# Minibinder design against a Pseudomonas phage tail assembly chaperone

The binder covered a surface on a phage tail assembly chaperone from Pseudomonas that comprised an exposed strand, the loop following it and the face of a neighbouring helix. The starting design, a 72-residue minibinder, laid its first strand along the target's strand and brought a helix of its own alongside.

Target sequence: MIYAKWIEADARFAFSLADNGGQQITASMRDALLSEEAAGKVIMPDANGLPVVVAPSPTAEQSAARERAWRDQALSAVMGIRDRHRDQKEINVPTTLSDEQFNELLMYMQALRDWPQSVDFPAPGHRPGGPVWIGSANDQV

Starting binder sequence: NPPPLFNDTASRRGKAIEVQVIEEDGKYRLRVGEVKPGEELPEFSEVIPVDLPENPSQEEAEEAIRKWFRSQ

Backbone model:
């Protein structure tokens, strides 16, 4: 039996053959946990204090890459709406968007392009939000 | 190999490392080794003096091991 104790001061588990006040696990579990940690996973306590593996926290570079990818996809998702409005104006037919909605769309697209320069980047909770009507416009293919 | 009084195992630089407190010739030492998958005994590579009181408590020995891990 192995005793797995979370050490808050060191932000890790101590695995001991002696009762250190930790949770009991098997030697096979300890070996598996340490193998996963050696491969780059992180060992954290669950709600009961037992060790489990989790994905490591993203680096600053990985967080930035995630947010740029999200931004590029968000731009791509609304590009068709912008192009449709411009095409409608060019051929002088009634537009799907009002002039106000189109202005809101362009402001959103600019906020997306500026997202990597925001003071809040790369926090996903501060992503630029789109106009409330954007879901309905995508449905009007 | 003297039997360990206390031990702790953690990953360092992609390897599972076990550190043990042992007593040799009336002195305490830390014995350090790599634990390889499926092996029951670590591959010991290092024996280091450690400053511990006579008949150290479990907490004193465990803290000495943790201090070594923090210094790595």
């Amino acid at each position: 039996m192995i005793y797995a104790k979370w050490i808050e001061a060191d932000a890790r588990f101590a695995f001991s053959l002696a009762d250190n006040g930790g949770q009991q696990i098997t030697a096979s579990m300890r070996d598996a946990l340490l193998s996963e940690e050696a491969a780059g996973k992180v060992i954290m306590p669950d709600a009961n204090g037992l060790p489990v593996v989790v994905a490591p926290s993203p680096t600053a570079e990985q967080s930035a890459a995630r947010e740029r990818a999200w931004r590029d996809q968000a731009l791509s998702a609304v590009m068709g709406i912008r192009d449709r409005h411009r095409d409608q104006k060019e051929i002088n037919v009634p537009t799907t968007l009002s002039d106000e909605q189109f202005n809101e769309l362009l402001m959103y697209m600019q906020a997306l392009r500026d997202w990597p320069q925001s003071v809040d980047f790369p926090a996903p909770g501060h992503r630029p939000g789109g106009p409330v009507w954007i879901g309905s416009a995508n449905d009007q293919v | 190999n003297p039997p360990p009084l206390f031990n702790d195992t953690a990953s360092r630089r992609g390897k599972a490392i076990e550190v043990q407190v042992i007593e040799e010739d009336g002195k305490y030492r830390l014995r350090v080794g790599e634990v390889k998958p499926g092996e029951e005994l670590p591959e010991f590579s290092e024996v280091i003096p450690v400053d511990l009181p006579e008949n150290p408590s479990q907490e004193e020995a465990e803290e000495a091991i943790r201090k070594w891990f923090r210094s790595q």

All structures and binding outcomes described here came from computational prediction, and none was measured. Each design was made from the best one so far, called the parent, and compared with it.

At the outset, binder Thr9 paired backbone to backbone with target Phe15. Nearby, binder Asn7 hydrogen bonded to target Ser16 and Leu17, and binder Asp8 formed a salt bridge with target Arg12. On the binder's helix, Arg66 and Arg70 both formed salt bridges with target Asp10.

## The paired strands and the binder's helix

The first design had glutamate in place of binder Asp8, and it came out ahead in the prediction. Glu8 kept the salt bridge to target Arg12 and the packing on target Ala14, but gave up a hydrogen bond to the backbone of target Phe15. Elsewhere, binder Thr9 and Ser11 lost contacts with target Leu34, and binder Arg66 replaced binder Arg12 as the like charge near the target's arginine. The extra methylene may have let the carboxylate meet its partner at a more comfortable distance. This design became the parent.

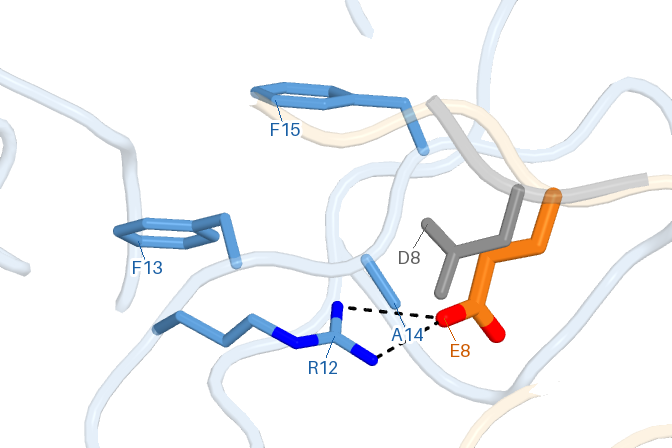
Glutamate (new side chain, orange) in place of binder Asp8 (old side chain, gray), with target Arg12, Phe13, Ala14 and Phe15 in blue. Each close-up shows one of several predicted models, with close polar atoms joined by dashes; a bond that most other predictions lack is treated as absent in the text.

With arginine in place of binder Phe69, the model rated binding about as likely as before. Phe69 had packed on target Arg12 from the binder's helix, and Arg69 did so too, while bringing a second positive charge close to it. The Glu8 salt bridge was lost, but binder Ser11 gained a backbone hydrogen bond to target Arg12 and binder Pro37 reached target Ser35. Gains and losses may have cancelled, and Phe69 was kept.

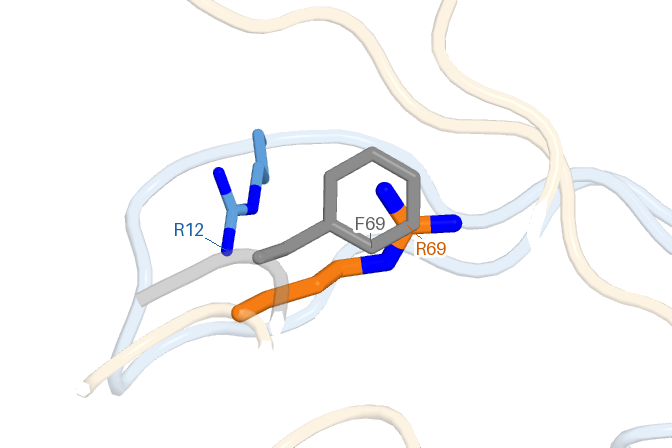
Arginine in place of binder Phe69, beside target Arg12.

Glutamine in place of binder Asn7 outperformed the parent in silico. Both amides packed on target Leu17 and hydrogen bonded to its backbone, and both residues made a backbone hydrogen bond to target Ser16. Gln7 actually lacked a further bond that Asn7 had made to that serine, so the contacts did not explain the gain. The mutation was carried forward.

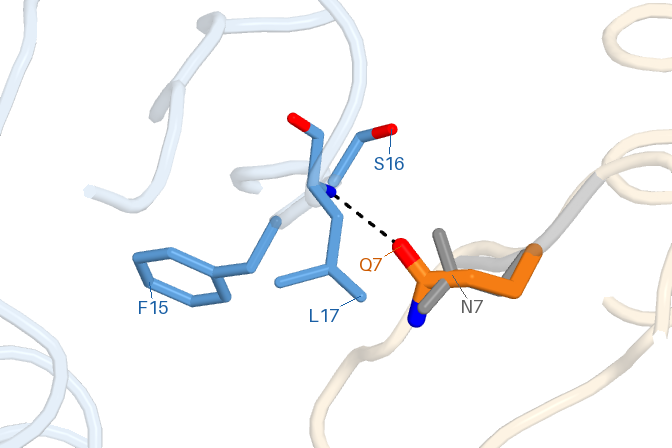
Glutamine in place of binder Asn7, with target Phe15, Ser16 and Leu17.

Methionine in place of binder Arg66 made the design far less likely to bind, by the model. Arg66 had packed on target Ile7 while sitting close to the like charge of target Arg12. Methionine might have seemed a way to keep the packing without the repulsion, yet no reliable bound arrangement emerged. That left no new contacts to interpret, and Arg66 stayed.

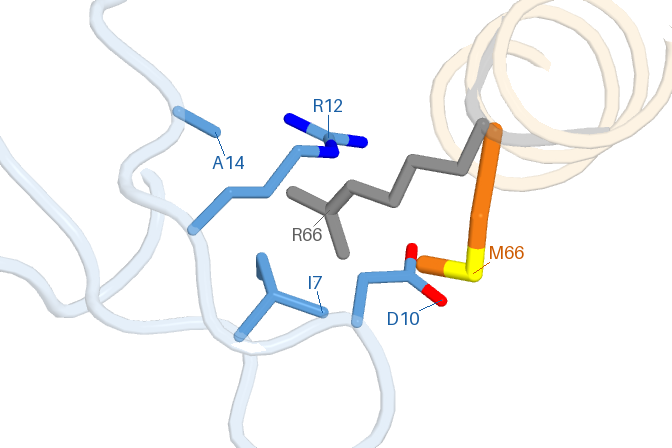
Methionine in place of binder Arg66, with target Ile7, Asp10, Arg12 and Ala14.

The next design combined glutamate in place of binder Gln7 with serine in place of binder Ala10, and it was superior by the score. Glu7 retained the glutamine's contacts, added another hydrogen bond to target Ser16 and packed against that residue. Where Ala10 had only rested on target Arg12, Ser10 also hydrogen bonded to it and to the backbone of target Phe13. Both mutations plausibly supplied polar partners for exposed groups along the target's strand, but their contributions could not be separated. Both entered the parent.

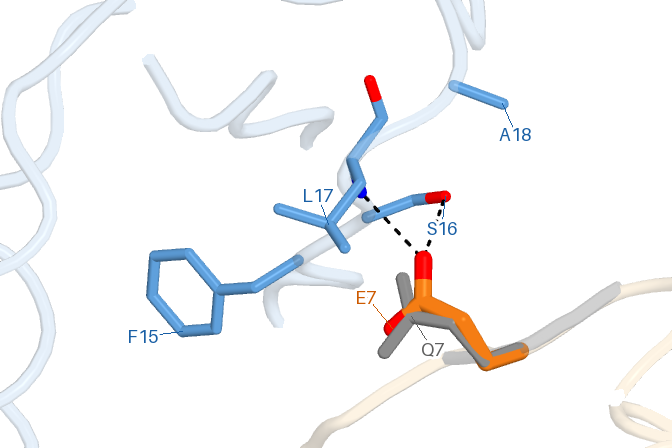
Glutamate in place of binder Gln7, with target Phe15, Ser16, Leu17 and Ala18.

Glutamate in place of binder Arg66 underperformed in silico. Reversing the charge could in principle have attracted target Arg12, but Glu66 only grazed that residue and target Ile7. The arginine's packing on Ile7 was gone, as was the packing of binder Glu7 on target Ser16. Taken with the methionine result, this suggested that arginine's reach and charge together were worth more than relief from the nearby repulsion. Arg66 was retained.

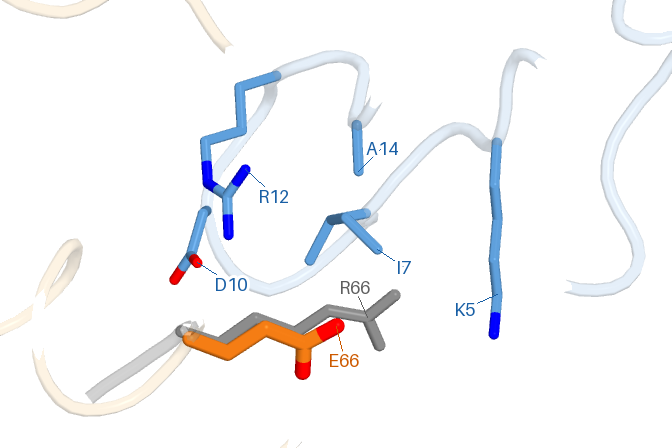
Glutamate in place of binder Arg66, with target Lys5, Ile7, Asp10, Arg12 and Ala14.

Tryptophan in place of binder Phe69 left the prediction essentially level. The larger ring packed on target Arg12, as phenylalanine had, a common arrangement for aromatic rings and arginine. Binder Phe6 gained contact with target Ala18, while binder Glu7, Ser11 and Arg66 lost their packing on target Ser16, Glu37 and Ile7, respectively. The added bulk seemed only to redistribute contacts, and the parent was unchanged.

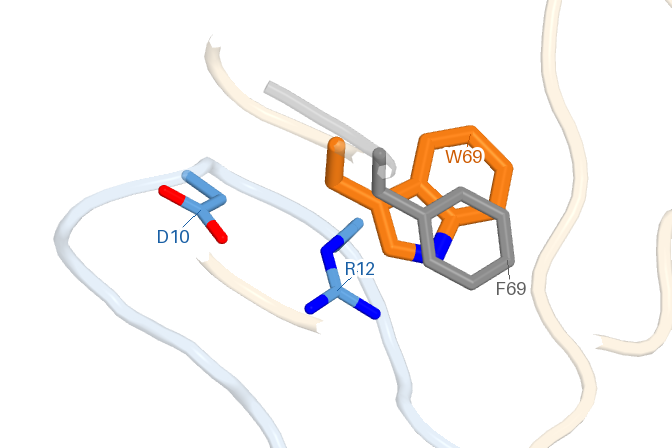
Tryptophan in place of binder Phe69, with target Asp10 and Arg12.

## Binder loops and the surroundings of target Arg12

Methionine in place of binder Gly14 was expected to hurt binding severely. The glycine lay in a loop after the first strand, just brushing Glu37 and Ala38 on the target's helix. With methionine there, the model could not place the binder with confidence. A long side chain may have crowded the helix, or the loop may have needed backbone angles that glycine adopts most easily. The mutation was dropped.

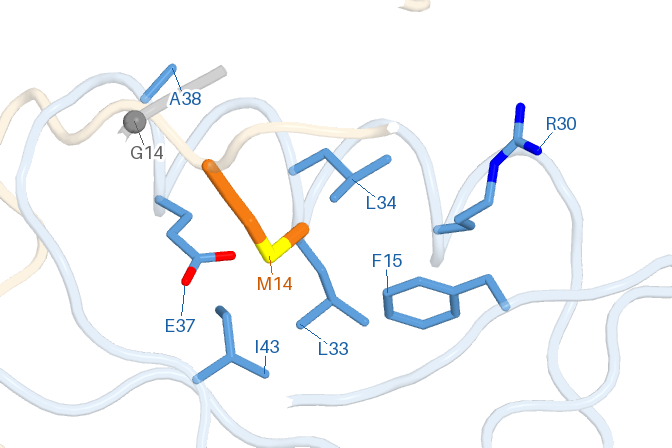
Methionine in place of binder Gly14, laid onto the parent's pose, with target Phe15, Arg30, Leu33, Leu34, Glu37, Ala38 and Ile43.

A design with valine in place of binder Phe69 came out behind in the prediction. Val69 still packed on target Arg12, but binder Ser10 lost both its packing on that arginine and its hydrogen bond to target Phe13. Binder Glu7 also lost packing on target Ser16, while binder Pro37 gained some on target Ser35. Since arginine and tryptophan had been tolerated here, the position probably needed a large side chain more than a specifically aromatic one. Phe69 remained.

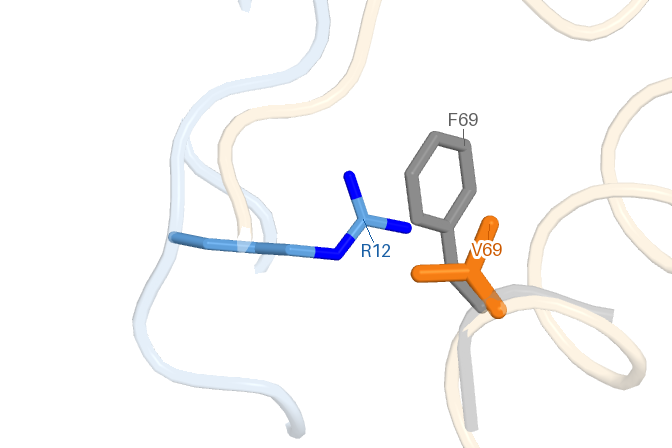
Valine in place of binder Phe69, beside target Arg12.

Histidine in place of binder Glu8 was far inferior by the score. Glu8 had paired with target Arg12 and packed on target Ala14, whereas the histidine design had no dependable docking position. Histidine carries no negative charge, so it could not have rebuilt the salt bridge, and its ring may have fitted poorly as well. The parent kept Glu8.

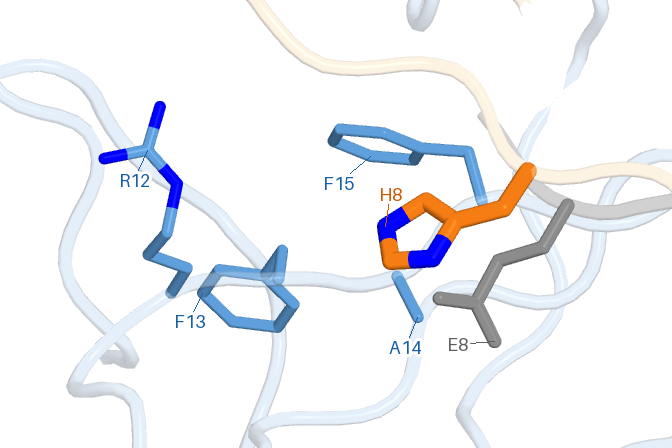
Histidine in place of binder Glu8, with target Arg12, Phe13, Ala14 and Phe15.

Lysine in place of binder Gly38 was expected neither to help nor to hurt. Neither residue made a persistent contact with the target from this loop position, so the added length and charge apparently had nothing to act on. The lysine was not adopted.

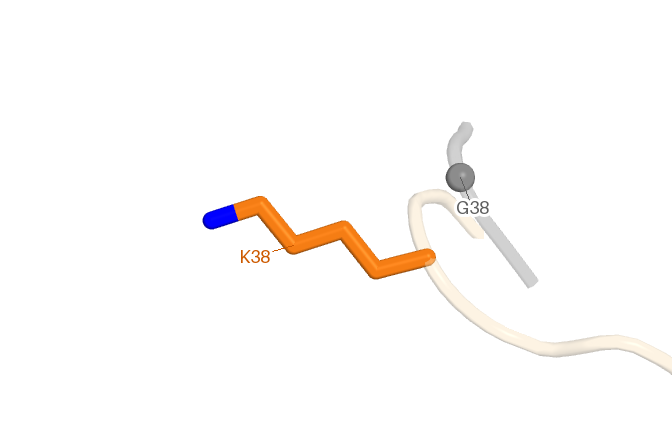
Lysine in place of binder Gly38, with no target residue near enough to be drawn.

## The target's helix and the strand beside it

Valine in place of binder Ala16, together with methionine in place of binder Gln58, was inferior by the score. On the binder's second strand, Val16 packed on target Leu34 just as alanine had. Met58 rested on target Asp19 but could not make the glutamine's hydrogen bond to that residue's backbone. Binder Phe6 gained packing on target Ser16 and Ala18, and binder Glu62 formed a salt bridge with target Lys5, while binder Glu7 lost its packing on Ser16. The missing hydrogen bond was one possible cause, though neither mutation was tried alone. Both were discarded.

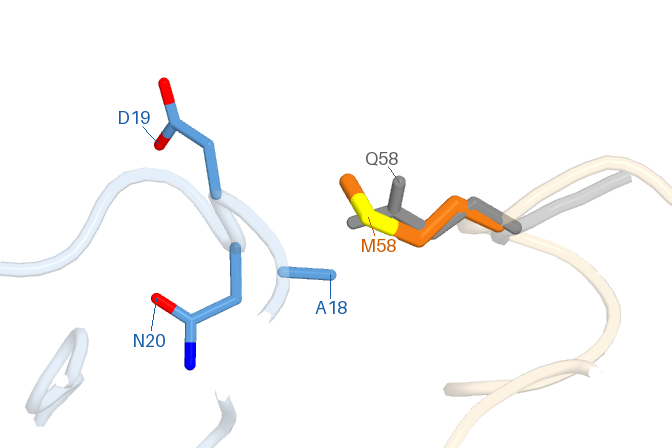
Methionine in place of binder Gln58, with target Ala18, Asp19 and Asn20.

Phenylalanine in place of binder Ser11 made the design more likely to bind, by the model. Ser11 had touched only target Glu37, through packing and a hydrogen bond. Phe11 gave up that bond but packed on target Phe15, Arg30, Leu33, Leu34, Glu37 and Ile43. The ring appeared to fill a largely hydrophobic hollow between the target's strand and helix, lined partly by the aliphatic stems of charged residues. Binder Pro37 also gained packing on target Asp31, and binder Gly38 a backbone hydrogen bond to it. This design became the parent.

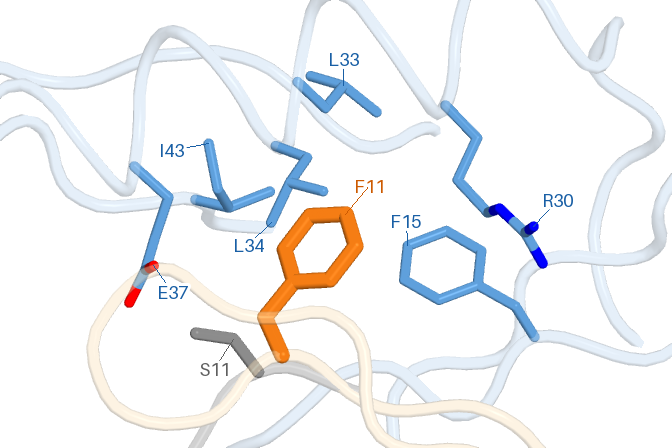
Phenylalanine in place of binder Ser11, with target Phe15, Arg30, Leu33, Leu34, Glu37 and Ile43.

Proline in place of binder Glu7 was expected to hurt. Pro7 held on to the backbone hydrogen bond with target Ser16 but lost the glutamate's other contacts with Ser16 and Leu17. New packing between binder Thr9 and target Phe15 did not make up the difference. Unlike asparagine, glutamine and glutamate, proline has no polar side chain to offer this part of the target, which probably cost it. Glu7 stayed.

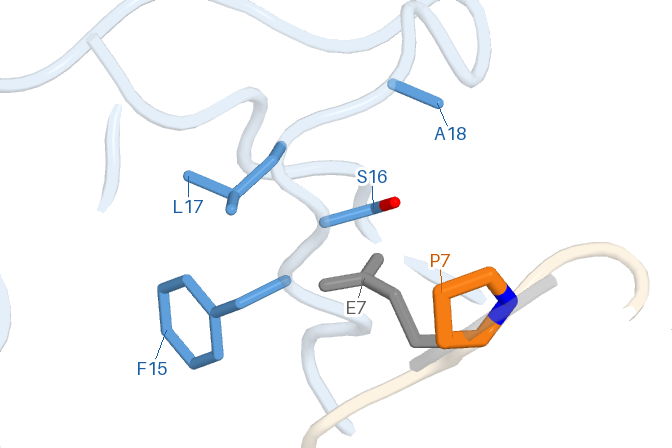
Proline in place of binder Glu7, with target Phe15, Ser16, Leu17 and Ala18.

Leucine in place of binder Pro37 performed on a par with the parent in silico. Both residues packed on target Asp31 and Leu34, which suggested that either nonpolar side chain could cover this patch of helix. Pro37 was kept.

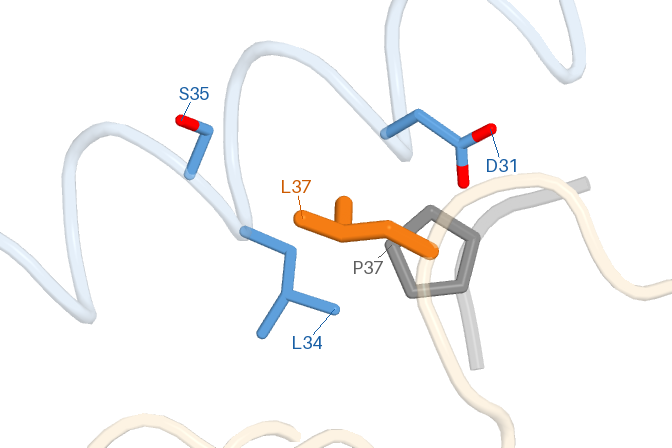
Leucine in place of binder Pro37, with target Asp31, Leu34 and Ser35.

Alanine in place of binder Glu8 came out far behind in the prediction. The mutation removed the carboxylate that had paired with target Arg12, and the model settled on no convincing complex. Because small alanine fared as poorly as bulky histidine, while both acidic residues supported a complex, the missing charge was the likeliest shared cause. The alanine was rejected.

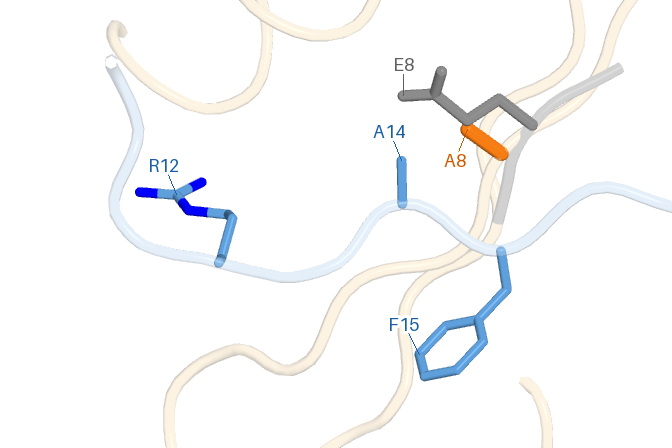
Alanine in place of binder Glu8, with target Arg12, Ala14 and Phe15.

## The assembled interface

The best design overall was the one that introduced Phe11, and it also carried Glu7, Glu8 and Ser10. It far outperformed the starting design in silico, and its interface was predicted with confidence.

Final binder sequence: NPPPLFEETSFRRGKAIEVQVIEEDGKYRLRVGEVKPGEELPEFSEVIPVDLPENPSQEEAEEAIRKWFRSQ

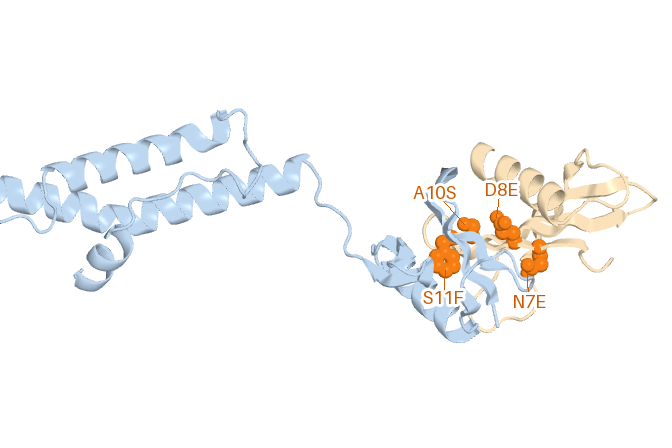
The whole final complex, with the target in pale blue, the binder in pale orange and the side chains that differ from the start as orange spheres.

## What the target wants from a binder

The predictions favored a binder strand paired with target Phe15 through the backbone of position 9, with distinct chemistry on either side. Binder position 8 called for an acid facing target Arg12, preferably glutamate. At position 11, phenylalanine was preferred to serine for the hollow around target Phe15, Leu33, Leu34 and Ile43. Position 7 did well with a longer polar side chain against target Ser16 and Leu17, and Glu7 with a small hydrogen-bonding serine at position 10 was favored as a pair.

On the binder's helix, the predictions favored arginine at 66 against target Ile7 and a large side chain at 69 against target Arg12. Binder Arg70 supplied a salt bridge to target Asp10 but was never varied. In the loops, glycine was preferred at 14, while 37 and 38 each tolerated the substitution tried.

The predictions argued most strongly against removing the acid at binder position 8 or placing methionine at 14 or 66. They also disfavored glutamate at 66, valine at 69, proline at 7, and the combination of Val16 with Met58.